User: A tyrosine sits among the strands that form this site on a Streptomyces pyridoxamine 5'-phosphate oxidase family protein.

The target is: MPLTADTRHALDLLADADHGQVAASVRALPFLATARHAVVADRLLLRLCGHQRACAGQVVAYGTGAADRWSVQVVGVCETAEPTAEERALFPGEAPADPVYLWVTPEYATVHTEND

The starting 73-residue minibinder is: MNRFVRRLSKFSSRRISKSFMLMLYVVFFVDYRLKPDISPEEFEEGARYFQEEFGISKEEMDRIKEEVLRRFR

Computed backbone of the complex, before any changes:
């Protein structure tokens, strides 16, 4: 199933970055966390610290951007991930002591450029 | 003041960017739409808080709601 042009564009921009912010509303309570990410095919693989496990089973928003150039947000369903060794290797540097991995399957995305 | 708004007020003191608050509004509406734990009145109170405190316009909110309704059934 092909992605929309907007979603593909957003994932391409996210592939040029390695971290961003996760937002969720869990039982009407806001959740915000910083995460690392990798783009894997048509999905995002997120890595969070273990104390930030609240997102699984929720629709989340994930975003990053250079405030002077662009911002991107992807909205999608979040699920617990068990990444392969190859997928874990997509994250530069050392993993935190108790990492949590999540898939985000995009439903839609928005991209804003500073010159728009 | 409902639970969601009380929690959001803690983020005001943290100087969170508008784009980050837009992300929170998206998921606030999605959560309300799919698994409502709050009343419509409480949802509208939350929406007014996003508008008044974080500068998210009604036009922006309406655009987000339309996108969510189109994409999530």
């Amino acid at each position: 199933m092909p992605l929309t042009a907007d979603t593909r564009h957003a994932l391409d921009l996210l592939a040029d970055a390695d971290h961003g912010q996760v937002a969720a509303s869990v039982r009407a309570l806001p959740f915000l966390a910083t995460a690392r990410h990798a783009v894997v095919a048509d999905r995002l693989l997120l890595r969070l610290c273990g104390h930030q496990r609240a997102c699984a089973g929720q629709v989340v928003a994930y975003g990053t951007g250079a405030a002077d150039r662009w911002s991107v947000q992807v909205v999608g369903v979040c699920e617990t991930a068990e990444p392969t060794a190859e997928e874990r290797a997509l994250f530069p540097g050392e993993a935190p002591a108790d990492p949590v991995y999540l898939w985000v399957t995009p439903e839609y995305a928005t991209v804003h450029t500073e010159n728009d | 003041m409902n639970r969601f708004v009380r929690r959001l007020s803690k983020f005001s003191s943290r100087r969170i960017s508008k784009s980050f608050m837009l992300m929170l509004y998206v998921v606030f509406f999605v959560d309300y739409r799919l698994k409502p734990d709050i009343s419509p009145e409480e949802f509208e109170e939350g929406a007014r808080y996003f508008q008044e405190e974080f500068g998210i316009s009604k036009e922006e909110m309406d655009r987000i709601k339309e996108e969510v309704l189109r994409r999530f059934r």

How do they meet?

Advisor: Binder helix 4 rests against that tyrosine, the target's Tyr108, while helix 2 crosses the strands and helix 1 covers target Leu29 and Pro30. All structures and outcomes here are computed predictions, untested by experiment.

User: Binder loop residue Ile38 grazes target Ala28. Does Ile38Tyr weaken or strengthen predicted binding?

Advisor: It weakens it. Tyrosine settles against Ala28, but binder Phe4 loses that contact and binder Ser19 loses its backbone hydrogen bond to target Gln73. The ring may displace helix 1.

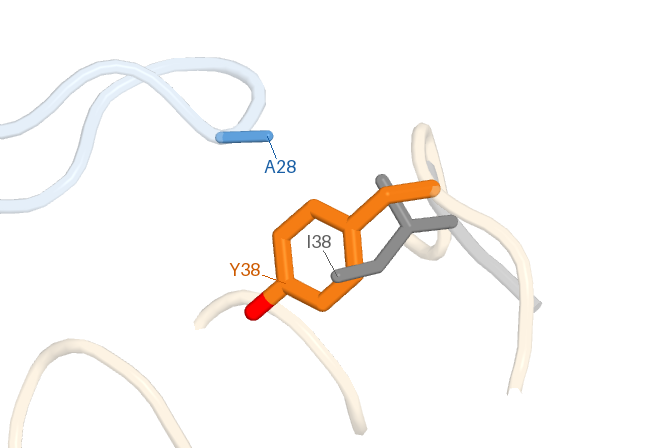
Ile38Tyr beside Ala28, with the old side chain gray, the new one orange and target residues blue. Dashes in these pictures mark polar contacts in a single prediction; the text follows the consensus of the predictions, so the two can differ.

User: Leu34, in helix 2, brushes target Val59. Does Leu34Glu do anything to binding at all?

Advisor: Not really; it is predicted to be neutral. Glutamate finds no lasting partner, suggesting a peripheral position. The starting sequence remains the working design.

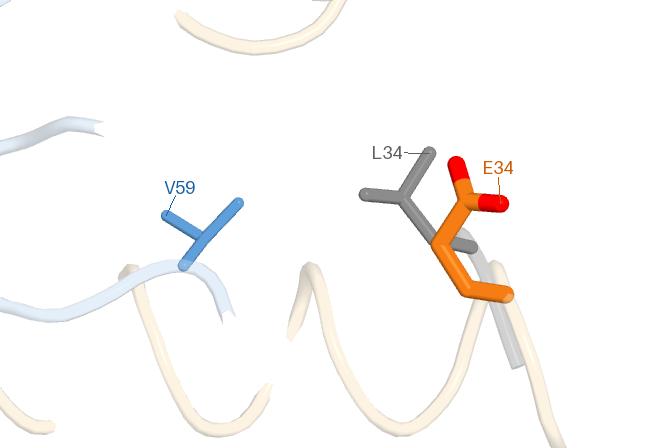
Leu34Glu beside target Val59.

User: Asp31, in helix 2, hydrogen-bonds to target Ser25 and the Ala28 backbone. Would Asp31Thr be expected to raise or lower binding?

Advisor: Lower it, most likely. The candidate cannot be placed reliably, so its contacts are unknown. Threonine may be a poor substitute for a carboxylate that accepts hydrogen bonds.

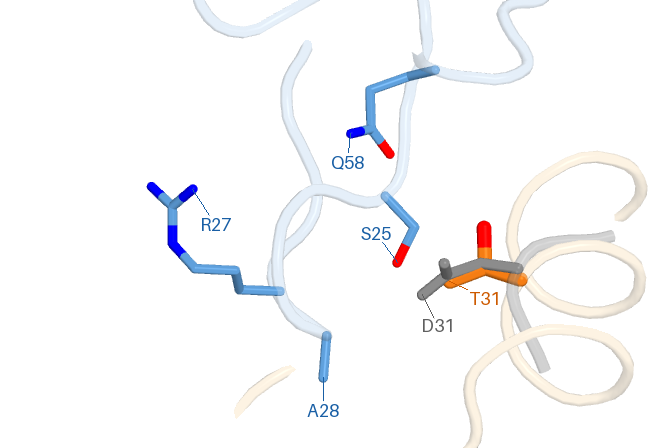
Asp31Thr with target Ser25, Arg27, Ala28 and Gln58.

User: Binder Leu22 skims target Gln73, and binder Glu67 leans on target Tyr108. Do Leu22Phe and Glu67Phe together weaken or strengthen modelled binding?

Advisor: They weaken it. No dependable arrangement emerges, so contacts cannot say which added ring is responsible.

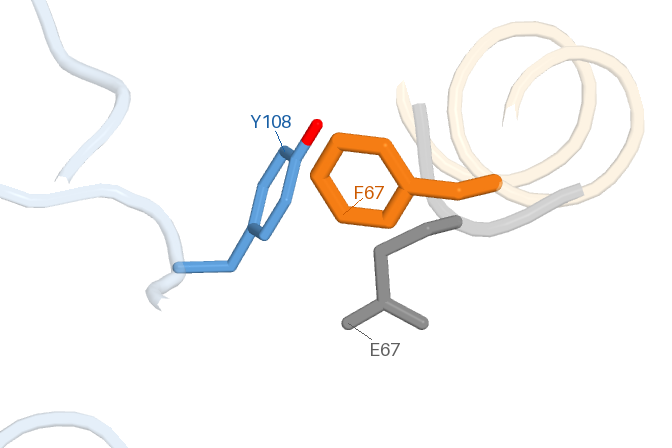
Glu67Phe near target Tyr108, overlaid on the earlier design's pose.

User: Binder Val30 touches target Val59, while Phe72 in helix 4 nestles among target Val59, Val75, Glu107 and Tyr108. Does Val30Phe with Phe72Met affect binding at all?

Advisor: Yes, predicted binding falls sharply, and the binder's placement is uncertain. Adding one ring and removing another around Val59 may spoil the fit.

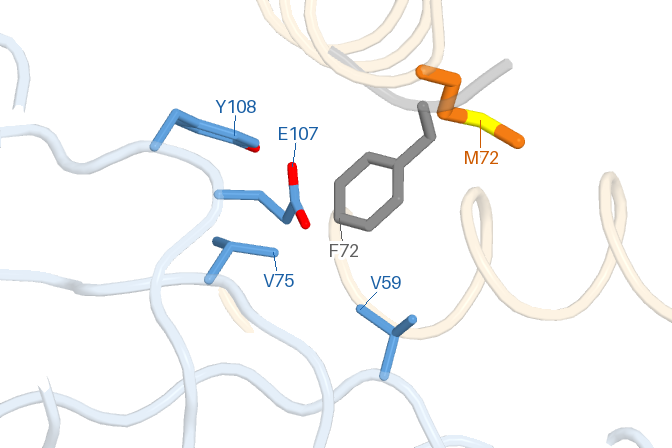
Phe72Met with target Val59, Val75, Glu107 and Tyr108, overlaid on the earlier pose.

User: Binder Arg71 hydrogen-bonds to the target's Glu107 backbone and lies against Tyr108. Would Arg71Leu, with Phe72His next door, be expected to raise or lower binding?

Advisor: Lower it greatly, with no trustworthy pose. Leucine's side chain cannot donate that bond and histidine is more polar than phenylalanine, so either could contribute.

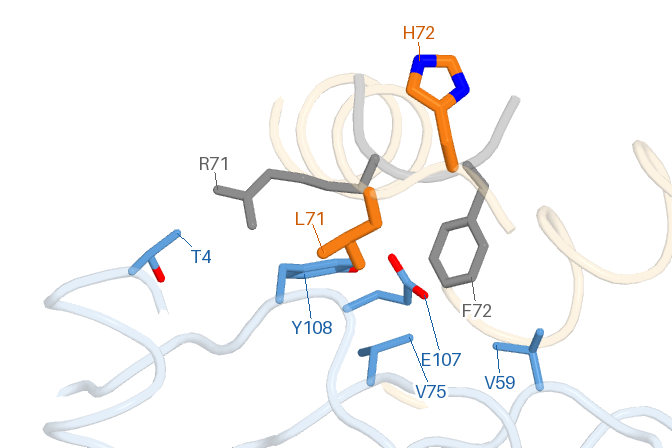
Arg71Leu and Phe72His near target Val59, Val75, Glu107 and Tyr108, overlaid on the earlier pose.

User: Phe20, in helix 2, contacts target Gln21 and Leu32. Does Phe20Gln weaken or strengthen predicted binding?

Advisor: It strengthens it. Glutamine keeps both contacts and hydrogen-bonds to Gln21, while binder Phe4 gains a backbone bond with target Ala28. An amide probably suits this partly polar spot because it offers a pairing the ring cannot. This candidate becomes the working design.

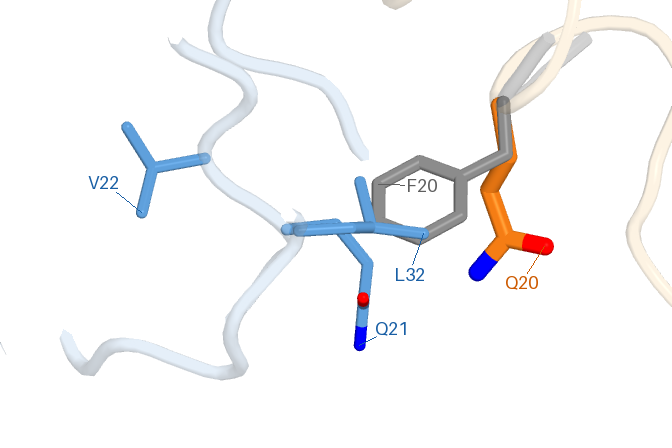
Phe20Gln with target Gln21, Val22 and Leu32.

User: Val26, also in helix 2, rests on target Val75. Does Val26Lys change binding at all?

Advisor: Yes, it weakens computed binding. Lysine trades Val75 for a hydrogen bond to target Gln73, and binder Phe4 and Arg71 lose their bonds to the target backbone. The nonpolar contact seems worth more than the new bond.

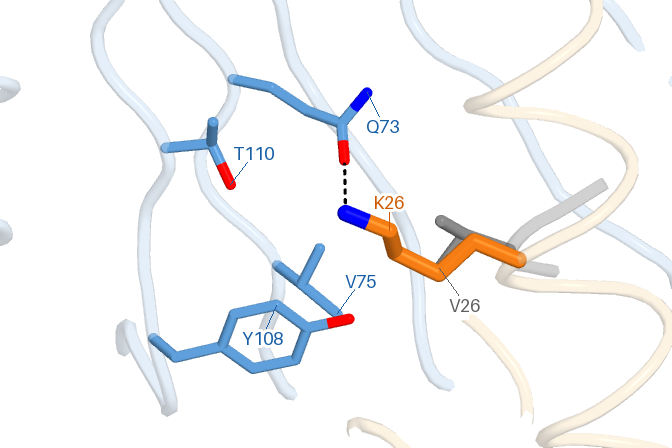
Val26Lys with target Gln73, Val75, Tyr108 and Thr110.

User: Binder Val27 sits against target Ala23, Ala24, Ser25, Val60 and Ala61, and binder Asp31 bonds to Ser25 and Ala28. Would Val27Glu with Asp31Gln be expected to raise or lower binding?

Advisor: Lower it substantially. The binder has no reliable placement. Burying a charge among small, mostly nonpolar residues is a plausible cause, though the substitutions are not separated.

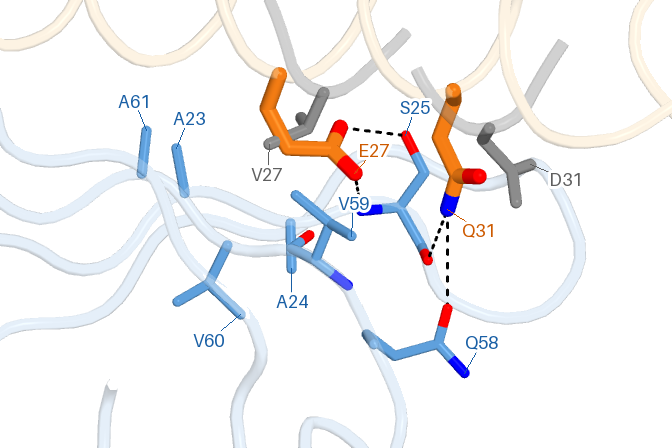
Val27Glu and Asp31Gln with target Ala23, Ala24, Ser25, Val60 and Ala61.

User: Asp31Val replaces that same Ser25 partner, and Leu34Tyr replaces the leucine brushing target Val59. Does the pair weaken or strengthen predicted binding?

Advisor: It weakens it. Valine hardly reaches Ser25, and tyrosine makes no stable contact. Losing the aspartate's hydrogen bonds may be the cost, but tyrosine could contribute.

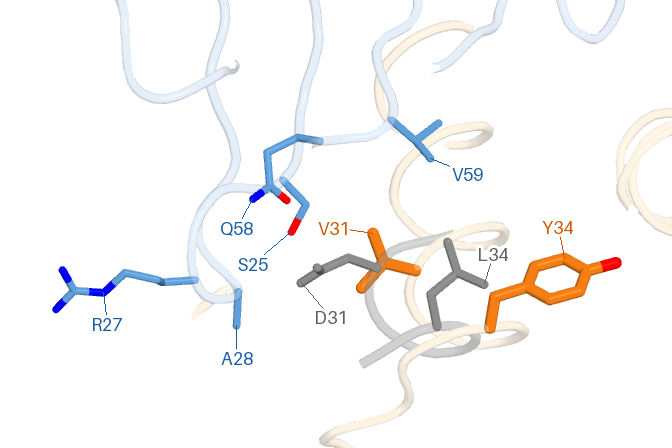
Asp31Val and Leu34Tyr with target Ser25, Ala28 and Val59.

User: Does Phe72His alone, replacing the ring among target Val59, Val75, Glu107 and Tyr108, do anything to binding?

Advisor: Yes, it weakens modelled binding. Histidine retains only Glu107, and a new hydrogen bond from binder Lys35 to target Gln58 accompanies losses elsewhere. This patch appears to prefer a large nonpolar ring.

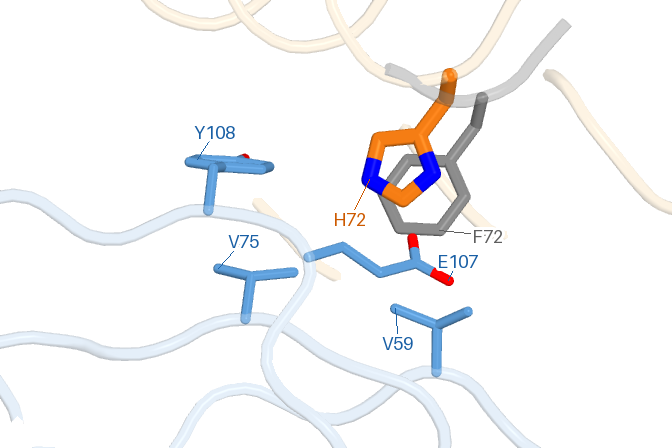
Phe72His with target Val59, Val75, Glu107 and Tyr108.

User: Arg3, in helix 1, bonds to the target's Arg27 backbone and touches Leu29; binder Val27 covers the alanine-rich patch. Would Arg3Trp with Val27Ser be expected to raise or lower binding?

Advisor: Lower it, most likely. Tryptophan only skims target Arg27 through Leu29, serine keeps just target Ala24, and binder Asp31 loses its Ser25 bond. Both substitutions plausibly loosen the fit.

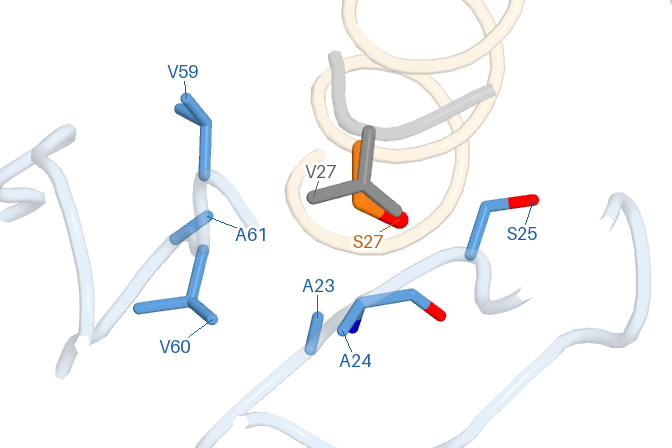
Val27Ser with target Ala23, Ala24, Ser25, Val60 and Ala61.

User: In helix 2, Ser19 makes a backbone hydrogen bond to target Gln73, while Phe28 has no regular target partner. Do Ser19Gln and Phe28Tyr weaken or strengthen predicted binding?

Advisor: They strengthen it greatly. Gln19 bonds to the target's Val72 backbone, binder Arg3 gains target Ala28, and binder Met23 regains target Ala23. Glutamine's longer reach may help, but Tyr28, still without a steady contact, could act through the fold. Both join the working design.

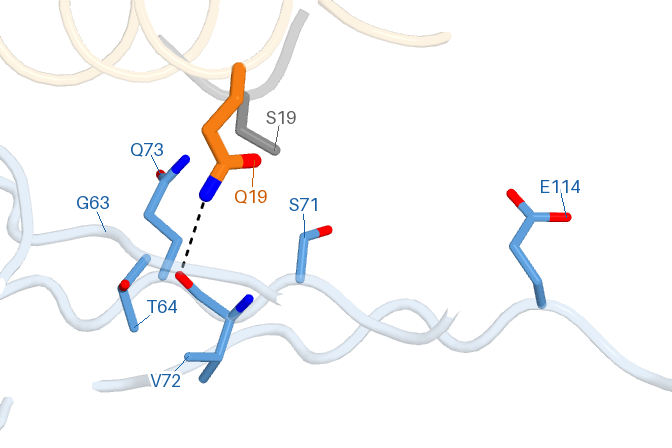
Ser19Gln with target Gly63, Ser71, Val72 and Gln73.

User: Phe43, in helix 3, has no persistent target contact. Does Phe43Ala matter to binding at all?

Advisor: Yes, predicted binding weakens. The contacts are unchanged and do not explain it; the ring may support the binder's own fold.

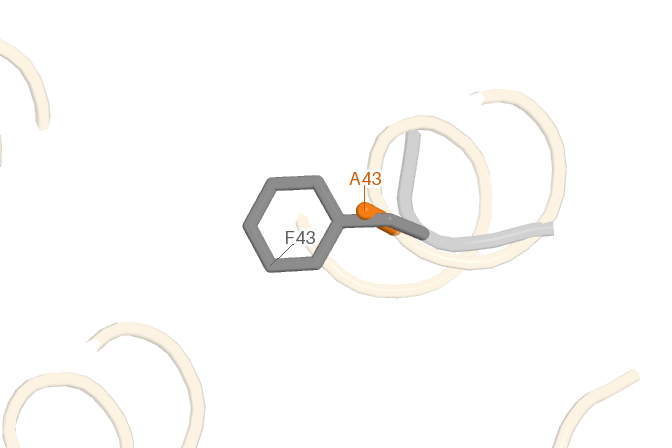
Phe43Ala, with no target residue close enough to draw.

User: Arg7, in helix 1, lies along target Leu29 and Pro30. Relative to the working design, would Arg7Trp be expected to raise or lower binding?

Advisor: Probably lower it. Tryptophan keeps Pro30, but binder Leu8 and Phe11 lose it, and binder Phe4 leaves Leu29. The rigid ring may prop the helix away.

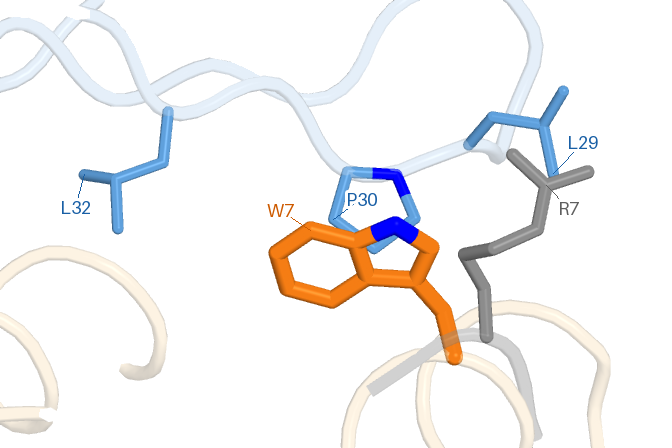
Arg7Trp with target Leu29, Pro30 and Leu32.

User: Ser9, in the same helix, makes no lasting target contact. Does Ser9Arg weaken or strengthen modelled binding?

Advisor: Neither; it holds steady. Arginine finds no partner either, which probably explains the tolerance. It is not carried forward.

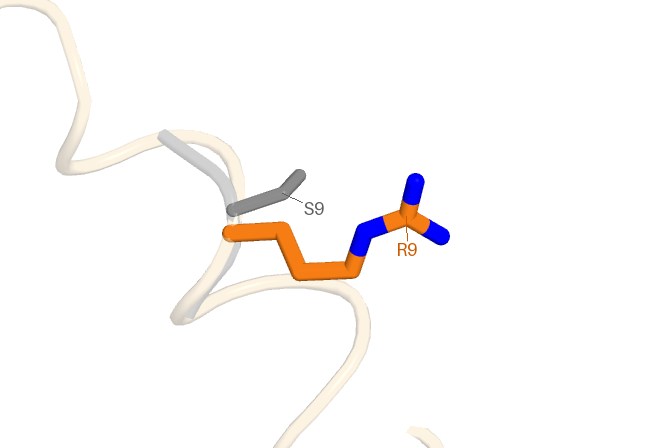
Ser9Arg, with no target residue close enough to draw.

User: Binder loop residue Ile16 grazes target Leu32. Does Ile16Thr do anything to binding?

Advisor: Not really; the prediction is neutral. Threonine touches Leu32 just as lightly, so little seems to depend on this contact. Isoleucine stays.

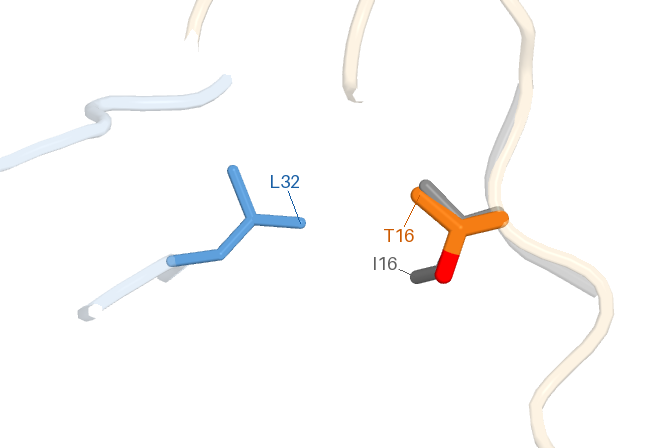
Ile16Thr beside target Leu32.

User: Binder Val27 now contacts target Ala23, Ala24 and Val60. Would Val27Leu be expected to raise or lower binding?

Advisor: Lower it, most likely. Leucine additionally reaches target Val59 and Ala61, but binder Phe4 loses its hold on target Ala28, and binder Met23 leaves target Ala23. The extra bulk may wedge the surfaces apart nearby.

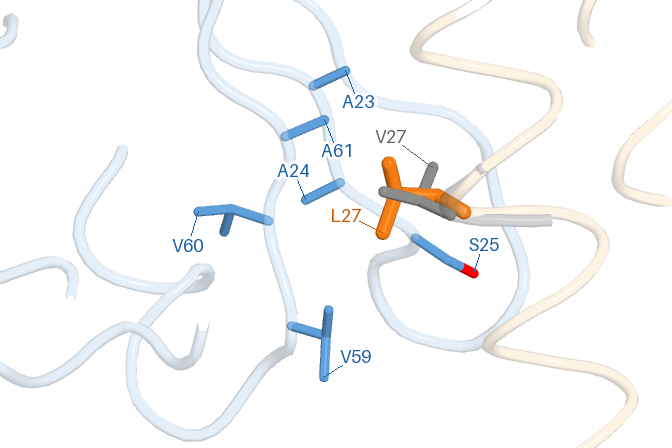
Val27Leu with target Ala23, Ala24, Val59, Val60 and Ala61.

User: Binder Met23 spans target Gln21, Ala23, Ala61, Gly63 and Gln73, and binder Asp31 bonds to target Ser25. Do Met23Ala and Asp31Glu weaken or strengthen predicted binding?

Advisor: Neither; it stays about level. Alanine makes only glancing contacts, and glutamate touches Ser25 without the hydrogen bond. The contacts do not explain this tolerance, though keeping a carboxylate may help. The working design is unchanged.

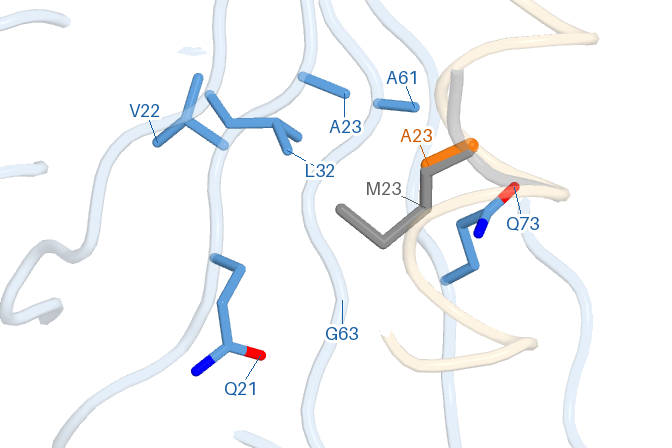
Met23Ala with target Gln21, Ala23, Ala61, Gly63 and Gln73.

User: Which design is best overall?

Advisor: The one carrying Ser19Gln, Phe20Gln and Phe28Tyr, which is predicted to bind far better than the start and has a confidently modelled interface.

Its sequence is: MNRFVRRLSKFSSRRISKQQMLMLYVVYFVDYRLKPDISPEEFEEGARYFQEEFGISKEEMDRIKEEVLRRFR

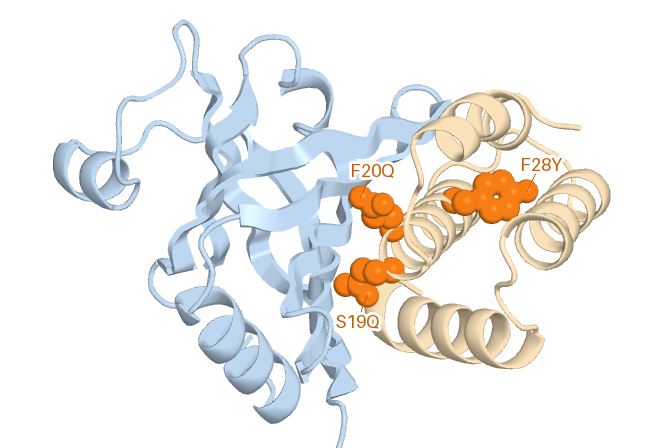
The final complex, with the target pale blue, the binder pale orange and side chains that differ from the start as orange spheres.

User: What does this target want from a binder?

Advisor: The predictions favor a closely fitted nonpolar centre with polar partners on either side. On the binder, that means Val26 against target Val75, compact Val27 on the alanine-rich patch, and Phe72 beside target Val59, Val75 and Tyr108. The favored polar partners are Gln20 for target Gln21 and an acidic residue at 31 near target Ser25. Gln19, reaching the target backbone, is supported only together with Tyr28. Binder Val30 and Arg71 also sit in the interface, but neither is tested alone.

The predictions also favor keeping binder Arg7, with helix 1 seated on target Leu29 and Pro30, and Phe43, outside the interface. They disfavor charge in the nonpolar centre, histidine at 72, and extra bulk at 7, 27 or 38, where a larger side chain comes with lost contacts elsewhere.